# Substitutions in a minibinder against Sulfuricaulis acyloxyacyl hydrolase

The target is a Sulfuricaulis protein annotated as acyloxyacyl hydrolase, possibly one domain of it. The site is a largely hydrophobic face of β-strands, bordered by loops and a few charged side chains. All structures and binding effects here are computed by a model rather than measured.

Target sequence: MNISPVPRVRFKFIPVAAGMLLYACSTGADMLAVAVGYGNISSSGSNAVFVSYQKDAPALFNRKSLYELSIAYWSGPNYNTALSFGRTLRWKLSPENYCAATLGIGMVDRTTDHLGTTGQFMVRLAFGRKFGEYDLSIGETHYSNGKTALGLDWDGPNVGEDFLTLMLAREF

Starting binder, 68 residues: DEDAMMRAVLRFAAFMLSDMLESSPDGSEEIGERLREARRRIDRGDDPQELFRELVSIMLELIAQKAQ

Predicted complex (target, then binder):
């Protein structure tokens, strides 16, 4: 009698598997990304570098979604280090090509005459292409505290920071 | 509230760094302890800017390890 037991390891990890299923709904493939940013709009004369960790998130609006944790550093007329956590939504345009929107919250290391608060929102709109375990995208990254857009009172600086962003990510 | 926003950023960052540590090929116990202490400091209400710098440092170390 050849019984092919489902490995007991999988069953004795059912509570861990449930936790990992929630994790897998948020984590599928992991990606590390690096990016360069060229300041435009409010950030003319600035350059940025980004590093990010990305992982699959539960689908949102029936679209592929990712969590993103990013560090950014920019210098020029102003300089900052920023840390942000965001959620990305992707729209497939073809098997390999997509557009994406990322919305996040973050903080910067200091206020400037562009960013008057340390808490910030981050937005990125991008077009990208997958090729093998790599992902290359180009887009625009924006930081601001969002108070003006939300109609909240804010009379300090909120010019924002804006970067044309070229990002290369690799699956692991 | 800006303080609440910064603490939310720090909490989400710490959560994702914990996940990143689990997938790191060199799963450093030293980095794990730094991250656990940072999470305790976030809950205690320690200075957000100090925690920001610590979490950035941890993330850069984990990225360097994963890239090897």
């Amino acid at each position: 009698m050849n019984i092919s037991p489902v490995p007991r390891v999988r069953f004795k990890f059912i509570p861990v598997a449930a936790g990992m299923l929630l994790y897998a709904c948020s984590t599928g493939a992991d990606m590390l990304a690096v990016a360069v940013g060229y300041g435009n709009i409010s950030s003319s004369g600035s350059n940025a570098v980004f590093v990010s960790y990305q992982k699959d998130a539960p689908a949102l609006f029936n679209r592929k979604s990712l969590y993103e944790l990013s560090i950014a550093y920019w210098s020029g007329p102003n300089y900052n280090t920023a840390l942000s956590f965001g959620r990305t939504l992707r729209w497939k345009l073809s098997p390999e090509n997509y557009c994406a929107a990322t919305l996040g919250i973050g903080m910067v290391d200091r206020t400037t005459d562009h960013l008057g608060t340390t808490g910030q929102f981050m937005v990125r709109l991008a077009f990208g292409r997958k090729f093998g375990e790599y992902d290359l995208s180009i887009g625009e990254t924006h930081y601001s505290n969002g108070k003006t857009a939300l109609g909240l009172d804010w009379d300090g600086p909120n010019v924002g920071e804006d970067f044309l962003t070229l990002m290369l990510a690799r699956e692991f | 509230d800006e303080d609440a926003m910064m603490r939310a950023v720090l909490r989400f960052a710490a959560f994702m760094l914990s996940d990143m540590l689990e997938s790191s090929p060199d799963g450093s116990e030293e980095i794990g302890e730094r991250l656990r202490e940072a999470r305790r400091r976030i809950d205690r209400g320690d200075d957000p800017q100090e925690l920001f710098r610590e979490l950035v440092s941890i993330m850069l170390e984990l990225i360097a390890q994963k890239a090897q």

The binder lays helices 1 and 3 across target residues including Tyr53, Leu69, Ile71, Phe85, Ile105 and Met107. Every substitution is made in the binder, on the running best, which is initially the starting sequence.

## Design 1: Phe12→Val

Binder Phe12, in helix 1, rests against target Phe85 and Ile105. The Val variant is predicted to bind about equally, so the running best is unchanged. Val12 keeps the Phe85 contact but loses Ile105, which suggests that a large ring is dispensable here.

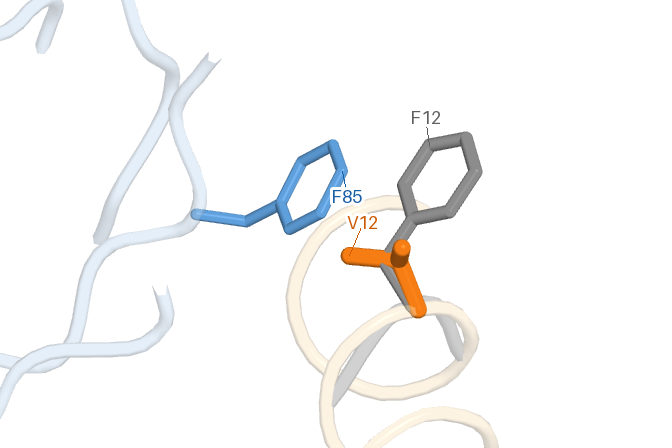
Phe12→Val near target Phe85, with the old binder laid onto the new pose, the old side chain gray, the new one orange and the target blue. Each close-up shows one of several predicted models, with close polar atoms joined by dashes; the discussion ignores those that don't recur across predictions.

## Design 2: Gln49→Ala

Binder Gln49, in helix 3, hydrogen-bonds to the backbone of target Val108 and touches target Asp109. Predicted affinity shows no real departure from the running best, and Gln stays. Ala49 has no lasting target contact, while binder Met6 gains target Thr118 and binder Val9 gains target Met107. The lost hydrogen bond may be worth little, or these gains may offset it.

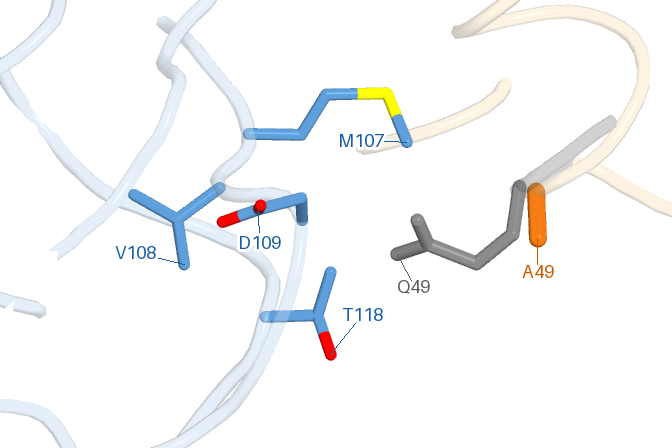
Gln49→Ala with target Met107, Val108, Asp109 and Thr118.

## Design 3: Phe12→Pro

Proline replaces the helix 1 ring that meets target Phe85 and Ile105. Should the binder carry it, affinity is expected to hold steady, and it is not adopted. Pro12 still touches target Phe85. Proline usually strains a helix, and the contacts do not explain this tolerance.

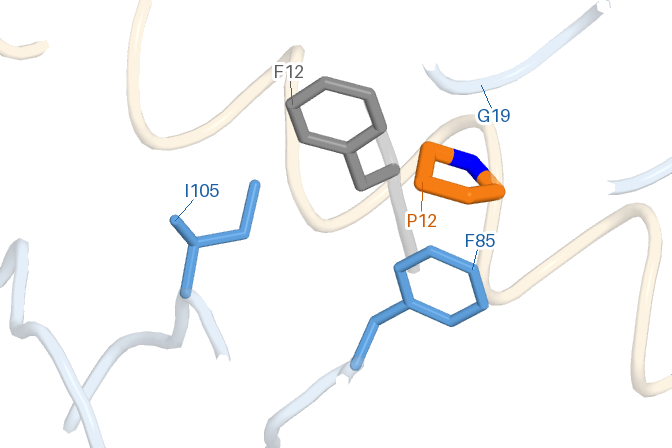
Phe12→Pro with target Gly19, Phe85 and Ile105.

## Design 4: Met5→Gln/Phe12→Leu/Lys66→Arg

In helix 1, binder Met5 lies against target Ile105, Gly119, Gln120 and Phe121, and Phe12 against target Phe85 and Ile105. In helix 3, Lys66 touches target Leu32 and Phe172. The variant is predicted to bind far worse and is dropped.

Gln5 only grazes target Gly119, Leu12 keeps target Phe85, and Arg66 retains target Leu32 while forming a salt bridge with target Asp30. Binder Gln49 also loses its contacts. Losing methionine's hydrophobic fit is a plausible cause, although no substitution is isolated.

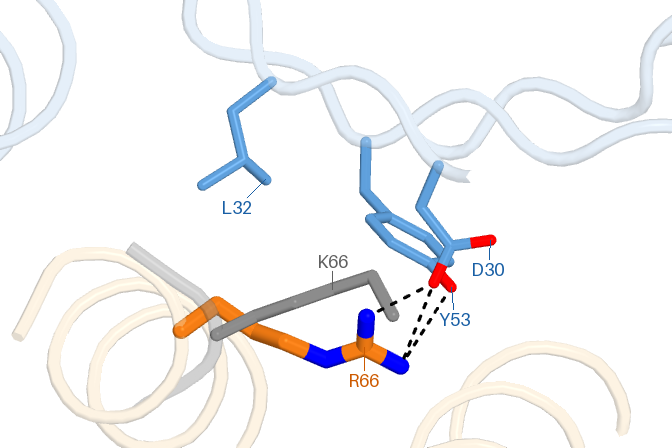
Lys66→Arg with target Asp30, Leu32 and Tyr53, the old binder laid onto the new pose.

## Design 5: Glu2→Gln/Ala8→Asn/Gln49→Arg

Binder Glu2, in the N-terminal loop, touches target Thr117 and hydrogen-bonds to target Thr118 and Gly119. Ala8 in helix 1 grazes target Ile105, and Gln49 in helix 3 meets target Val108 and Asp109. Predicted affinity shows a steep decline from the running best, which stays.

The binder cannot be placed reliably, so there are no new contacts to interpret. Asparagine's poor helix propensity is one possible contributor.

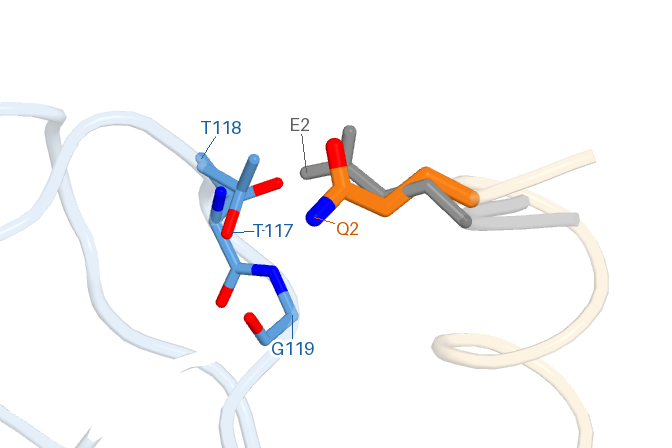
Glu2→Gln laid onto the earlier pose, with target Thr117, Thr118 and Gly119.

## Design 6: Val9→Leu/Leu17→Asn/Met59→Leu

In helix 1, binder Val9 sits on target Leu83, Ile105 and Gly106, and Leu17 on target Leu69. Met59 in helix 3 spans target Ser52 and Leu69 through Ile71. Should the binder carry all three substitutions, its predicted affinity falls sharply, so none is kept.

No dependable binding mode emerges. Asn17 puts an amide where a hydrophobic contact was, and either new leucine might fit poorly, but these effects cannot be separated.

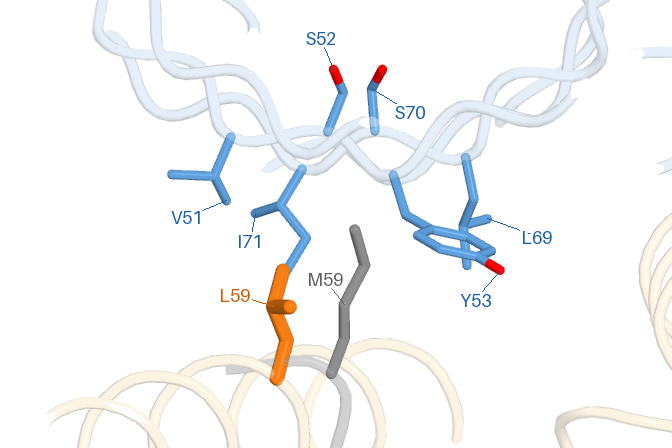
Met59→Leu laid onto the earlier pose, with target Val51 to Tyr53 and Leu69 to Ile71.

## Design 7: Met5→Ser/Val9→Met/Gln49→Tyr

Binder Met5 and Val9 share the patch around target Ile105, while binder Gln49 bonds to the target Val108 backbone. This variant binds far worse in the prediction and is discarded. Its placement is uncertain. Serine could leave the patch uncovered and the larger replacements could crowd their neighbours, but both ideas are conjecture.

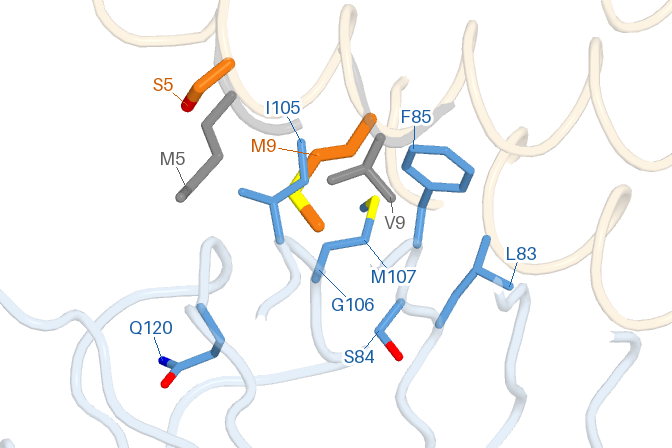
Val9→Met/Met5→Ser laid onto the earlier pose, near target Leu83, Ile105, Gly106 and Gln120.

## Design 8: Lys66→Gln

Binder Lys66, near the end of helix 3, leans on target Leu32 and Phe172. Computed affinity declines from the running best, so Lys stays. Gln66 keeps only Phe172, and binder Ile63 picks up Leu32. The cost may come from reduced packing or from removing a positive charge near target Asp30.

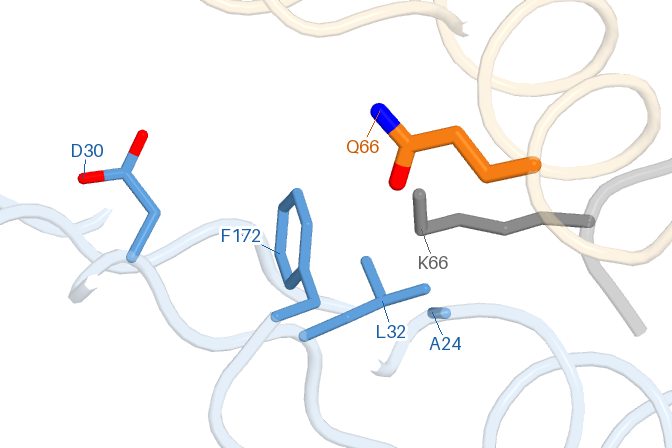
Lys66→Gln with target Ala24, Asp30, Leu32 and Phe172.

## Design 9: Phe12→Ile

A branched aliphatic side chain replaces the binder ring touching target Phe85 and Ile105. With it, affinity is predicted to hold steady, leaving the running best in place. Ile12 keeps only Phe85, and binder Asp19 and Ser23 lose hydrogen bonds to target Tyr53 and Asp30, respectively. As with Val and Pro, a nonpolar contact with Phe85 seems sufficient.

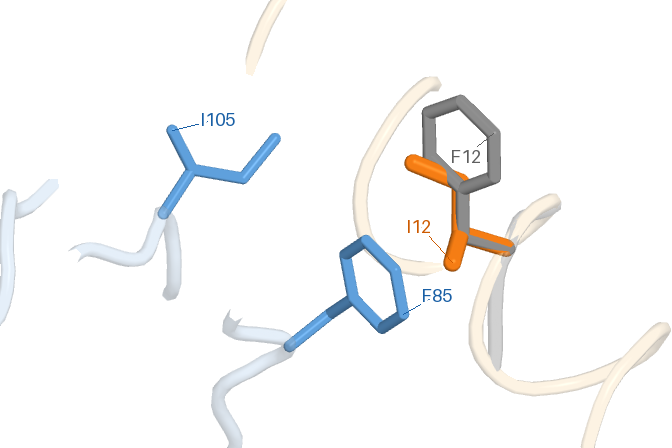
Phe12→Ile with target Phe85 and Ile105, the old binder laid onto the new pose.

## Design 10: Met5→Tyr

Binder Met5 covers target Ile105 and Gly119 through Phe121. The Tyr variant is modelled to bind about equally and is not carried forward. Tyr5 loses target Phe121, keeps the rest and hydrogen-bonds to the target Gln120 backbone. A large, mostly nonpolar side chain may be what matters, consistent with the poor results of the combinations containing Gln5 or Ser5.

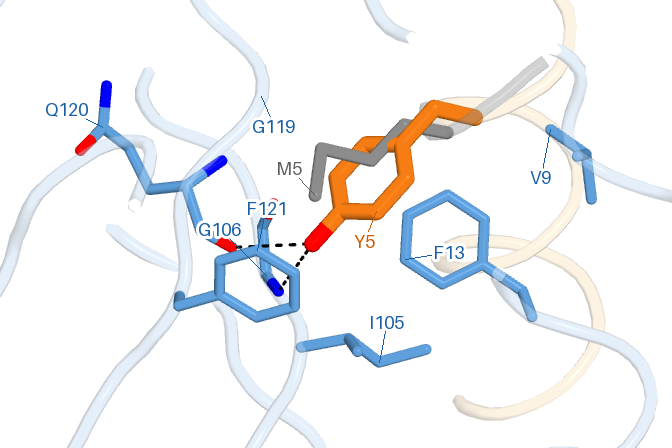
Met5→Tyr near target Ile105, Gly119, Gln120 and Phe121, the old binder laid onto the new pose.

## Design 11: Ala8→Val/Ala13→Tyr/Lys66→Trp

In helix 1, binder Ala8 skims target Ile105 and Ala13 sits against target Leu69. Binder Lys66 meets target Leu32 and Phe172. The affinity prediction is a large decline from the running best, and the set is rejected.

The model finds no convincing arrangement. Tyrosine may not fit where alanine lies close to the sheet, though losing Lys66 or adding Val8 could also contribute.

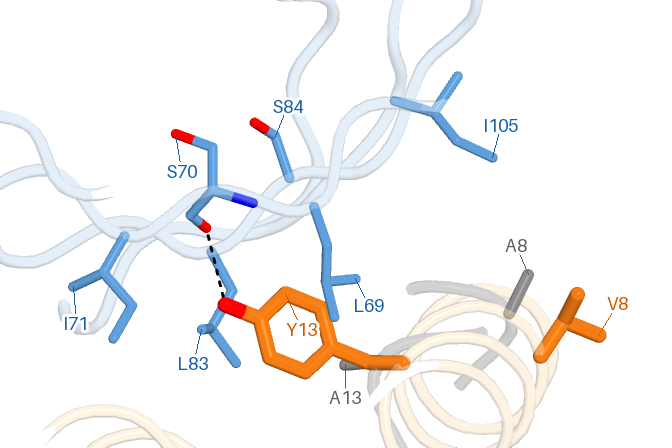
Ala13→Tyr/Ala8→Val near target Leu69, Ile71, Leu83 and Ile105.

## Design 12: Met20→Asn

Binder Met20, in helix 1, lies against target Tyr53. Should the binder carry Asn here, its expected affinity drops steeply, so Met stays.

Asn20 still touches Tyr53, but neighbouring binder Asp19 loses its hydrogen bond to that residue and its packing against target Lys55. New contacts elsewhere, including binder Phe15 with target Tyr23, do not compensate. A short amide is probably a poor replacement for a flexible thioether against an aromatic ring.

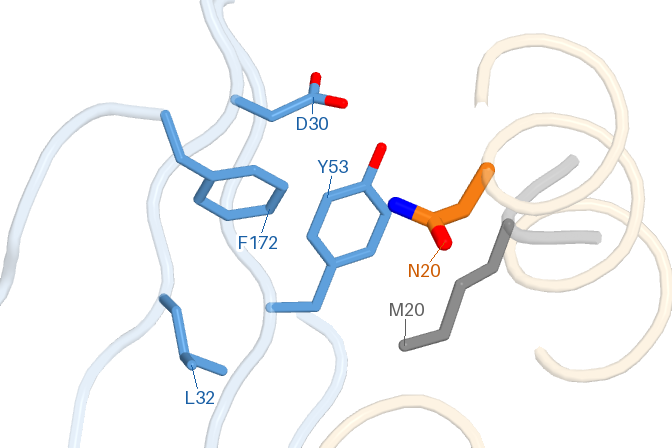
Met20→Asn with target Asp30, Leu32, Tyr53 and Phe172.

## Design 13: Ile63→Ala

Binder Ile63, in helix 3, contacts target Val51. The Ala variant is predicted to bind better and becomes the running best.

Ala63 touches target Leu32, binder Met59 takes over target Val51, and binder Val9 gains target Met107. Binder Phe12 trades target Ile105 for Gly19. Binder Asp19 loses its bond to target Tyr53 but also escapes the like charge of target Asp30. A small, helix-favoring residue may let the binder settle more comfortably on the sheet.

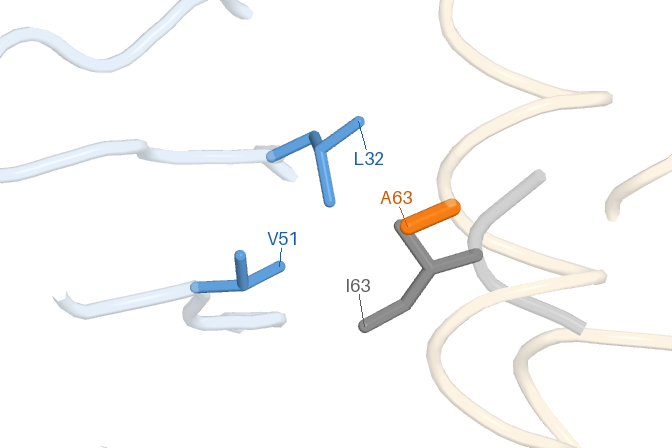
Ile63→Ala with target Leu32 and Val51.

## Design 14: Phe12→Met/Phe52→Gln/Ala67→Glu

Binder Phe12 now touches target Gly19 and Phe85. In helix 3, Phe52 covers target Thr81 through Leu83, Met107 and Asp109, while Ala67 brushes target Leu32. Modelled affinity shows a severe decline from the running best, which is retained.

The complex is too uncertain to assign contacts. Removing the broad Phe52 contact is a natural suspect, but that substitution is not tested alone.

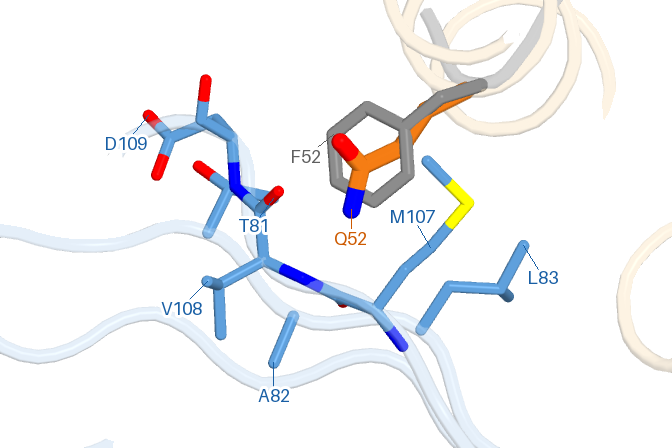
Phe52→Gln laid onto the earlier pose, with target Thr81 to Leu83 and Met107 to Asp109.

## Design 15: Ala67→Glu

Binder Ala67 only just reaches target Leu32. With Glu as the sole substitution, predicted affinity falls, so Ala stays. Glu67 presses against Leu32, while binder Val9 loses target Met107 and binder Lys66 loses a contact with target Tyr53. A carboxylate probably suits this nonpolar spot poorly, which may explain part of the decline in design 14.

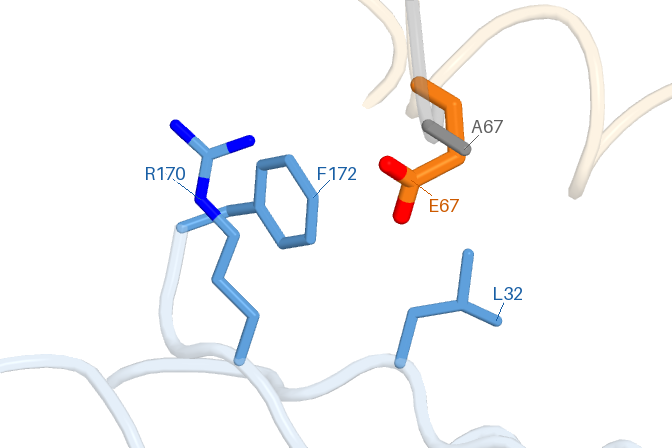
Ala67→Glu with target Leu32, Arg170 and Phe172.

## Design 16: Met6→Asp/Phe12→Tyr/Phe15→Glu

All three sit in helix 1. Met6 touches target Met107, Phe12 meets target Gly19 and Phe85, and Phe15 has no consistent partner. The variant is predicted to bind better and becomes the running best, with Ala63 retained.

Asp6 keeps target Met107 and hydrogen-bonds to target Thr118 and the Gly119 backbone, as binder Glu2 loses its bonds there. Tyr12 reaches target Leu21, Tyr23, Phe85 and Ile105, and Glu15 also touches Tyr23. The gain may reflect a carboxylate anchoring the loop, wider coverage around target Tyr23, or both. No single substitution can take the credit.

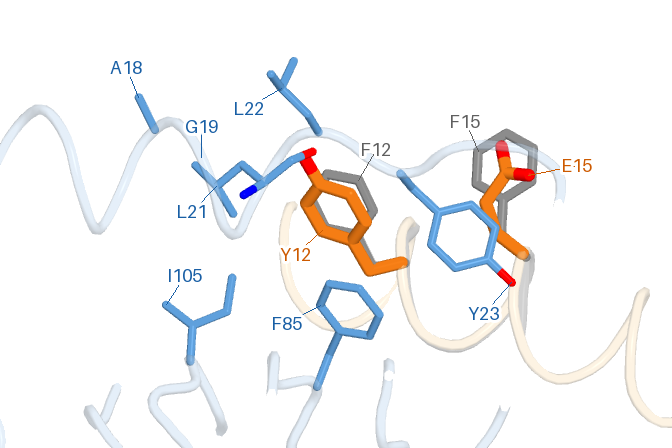
Phe12→Tyr/Phe15→Glu near target Leu21, Tyr23, Phe85 and Ile105.

## Design 17: Lys66→Ala

Binder Lys66 now forms a salt bridge with target Asp30 and rests on target Tyr53 and Phe172. Predicted affinity shows a large decline from the running best, so Lys stays.

Ala66 touches only target Tyr23. Binder Glu15 and Asp19 lose their interactions with that tyrosine, and binder Met59 loses target Val51. Lysine probably supplies both charge and reach, in line with design 8. Arg also forms the bridge in design 4, but the accompanying substitutions obscure its value.

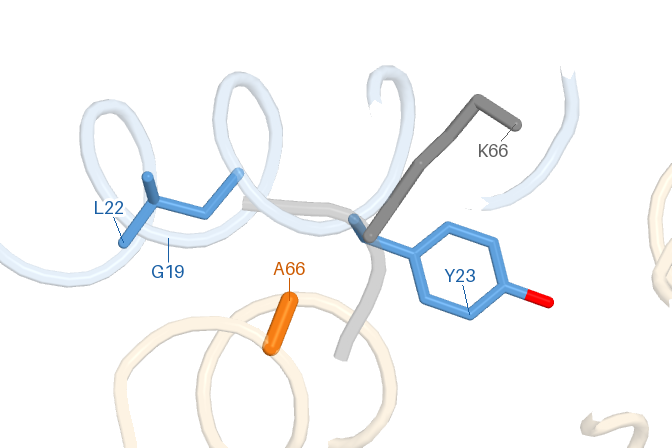
Lys66→Ala with target Gly19, Leu22 and Tyr23, the old binder laid onto the new pose.

## What the predictions favor

The overall best is design 16, which carries Met6→Asp/Phe12→Tyr/Phe15→Glu/Ile63→Ala. It is predicted to bind better than the start, with a confidently modelled interface.

Final sequence: DEDAMDRAVLRYAAEMLSDMLESSPDGSEEIGERLREARRRIDRGDDPQELFRELVSIMLELAAQKAQ

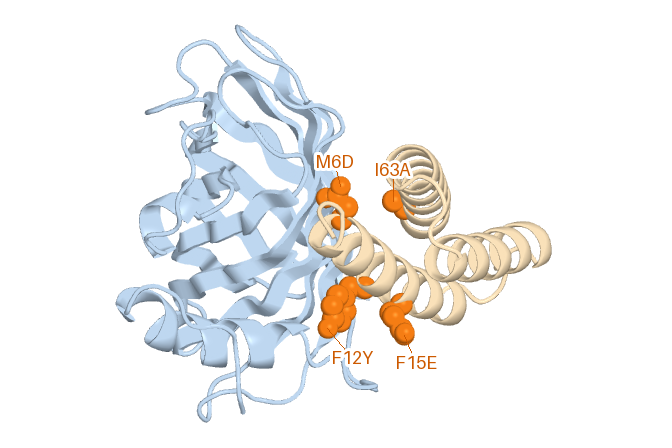
The final complex, with the target pale blue, the binder pale orange and the side chains that differ from the start as orange spheres.

The predictions favor a hydrophobic centre built from binder Met5, Val9, Ala13, Met16, Leu17 and Met20 in helix 1, with Phe52 and Met59 in helix 3. Met20 against target Tyr53 has direct support, whereas the case for the others rests mainly on contacts or combined substitutions. Position 5 accepts Met or Tyr, position 12 tolerates several nonpolar shapes, and position 63 does better with Ala than Ile.

At the rim, they favor binder Lys66 near target Asp30, together with the binder's Asp6/Tyr12/Glu15 combination facing the target's Thr118 loop and Tyr23 region. They disfavor Asn at position 20, Gln or Ala at 66, and Glu at 67. Less certainly, they also argue against small polar or amide side chains at 5, 17 and 52, and against extra bulk at 9 and 13.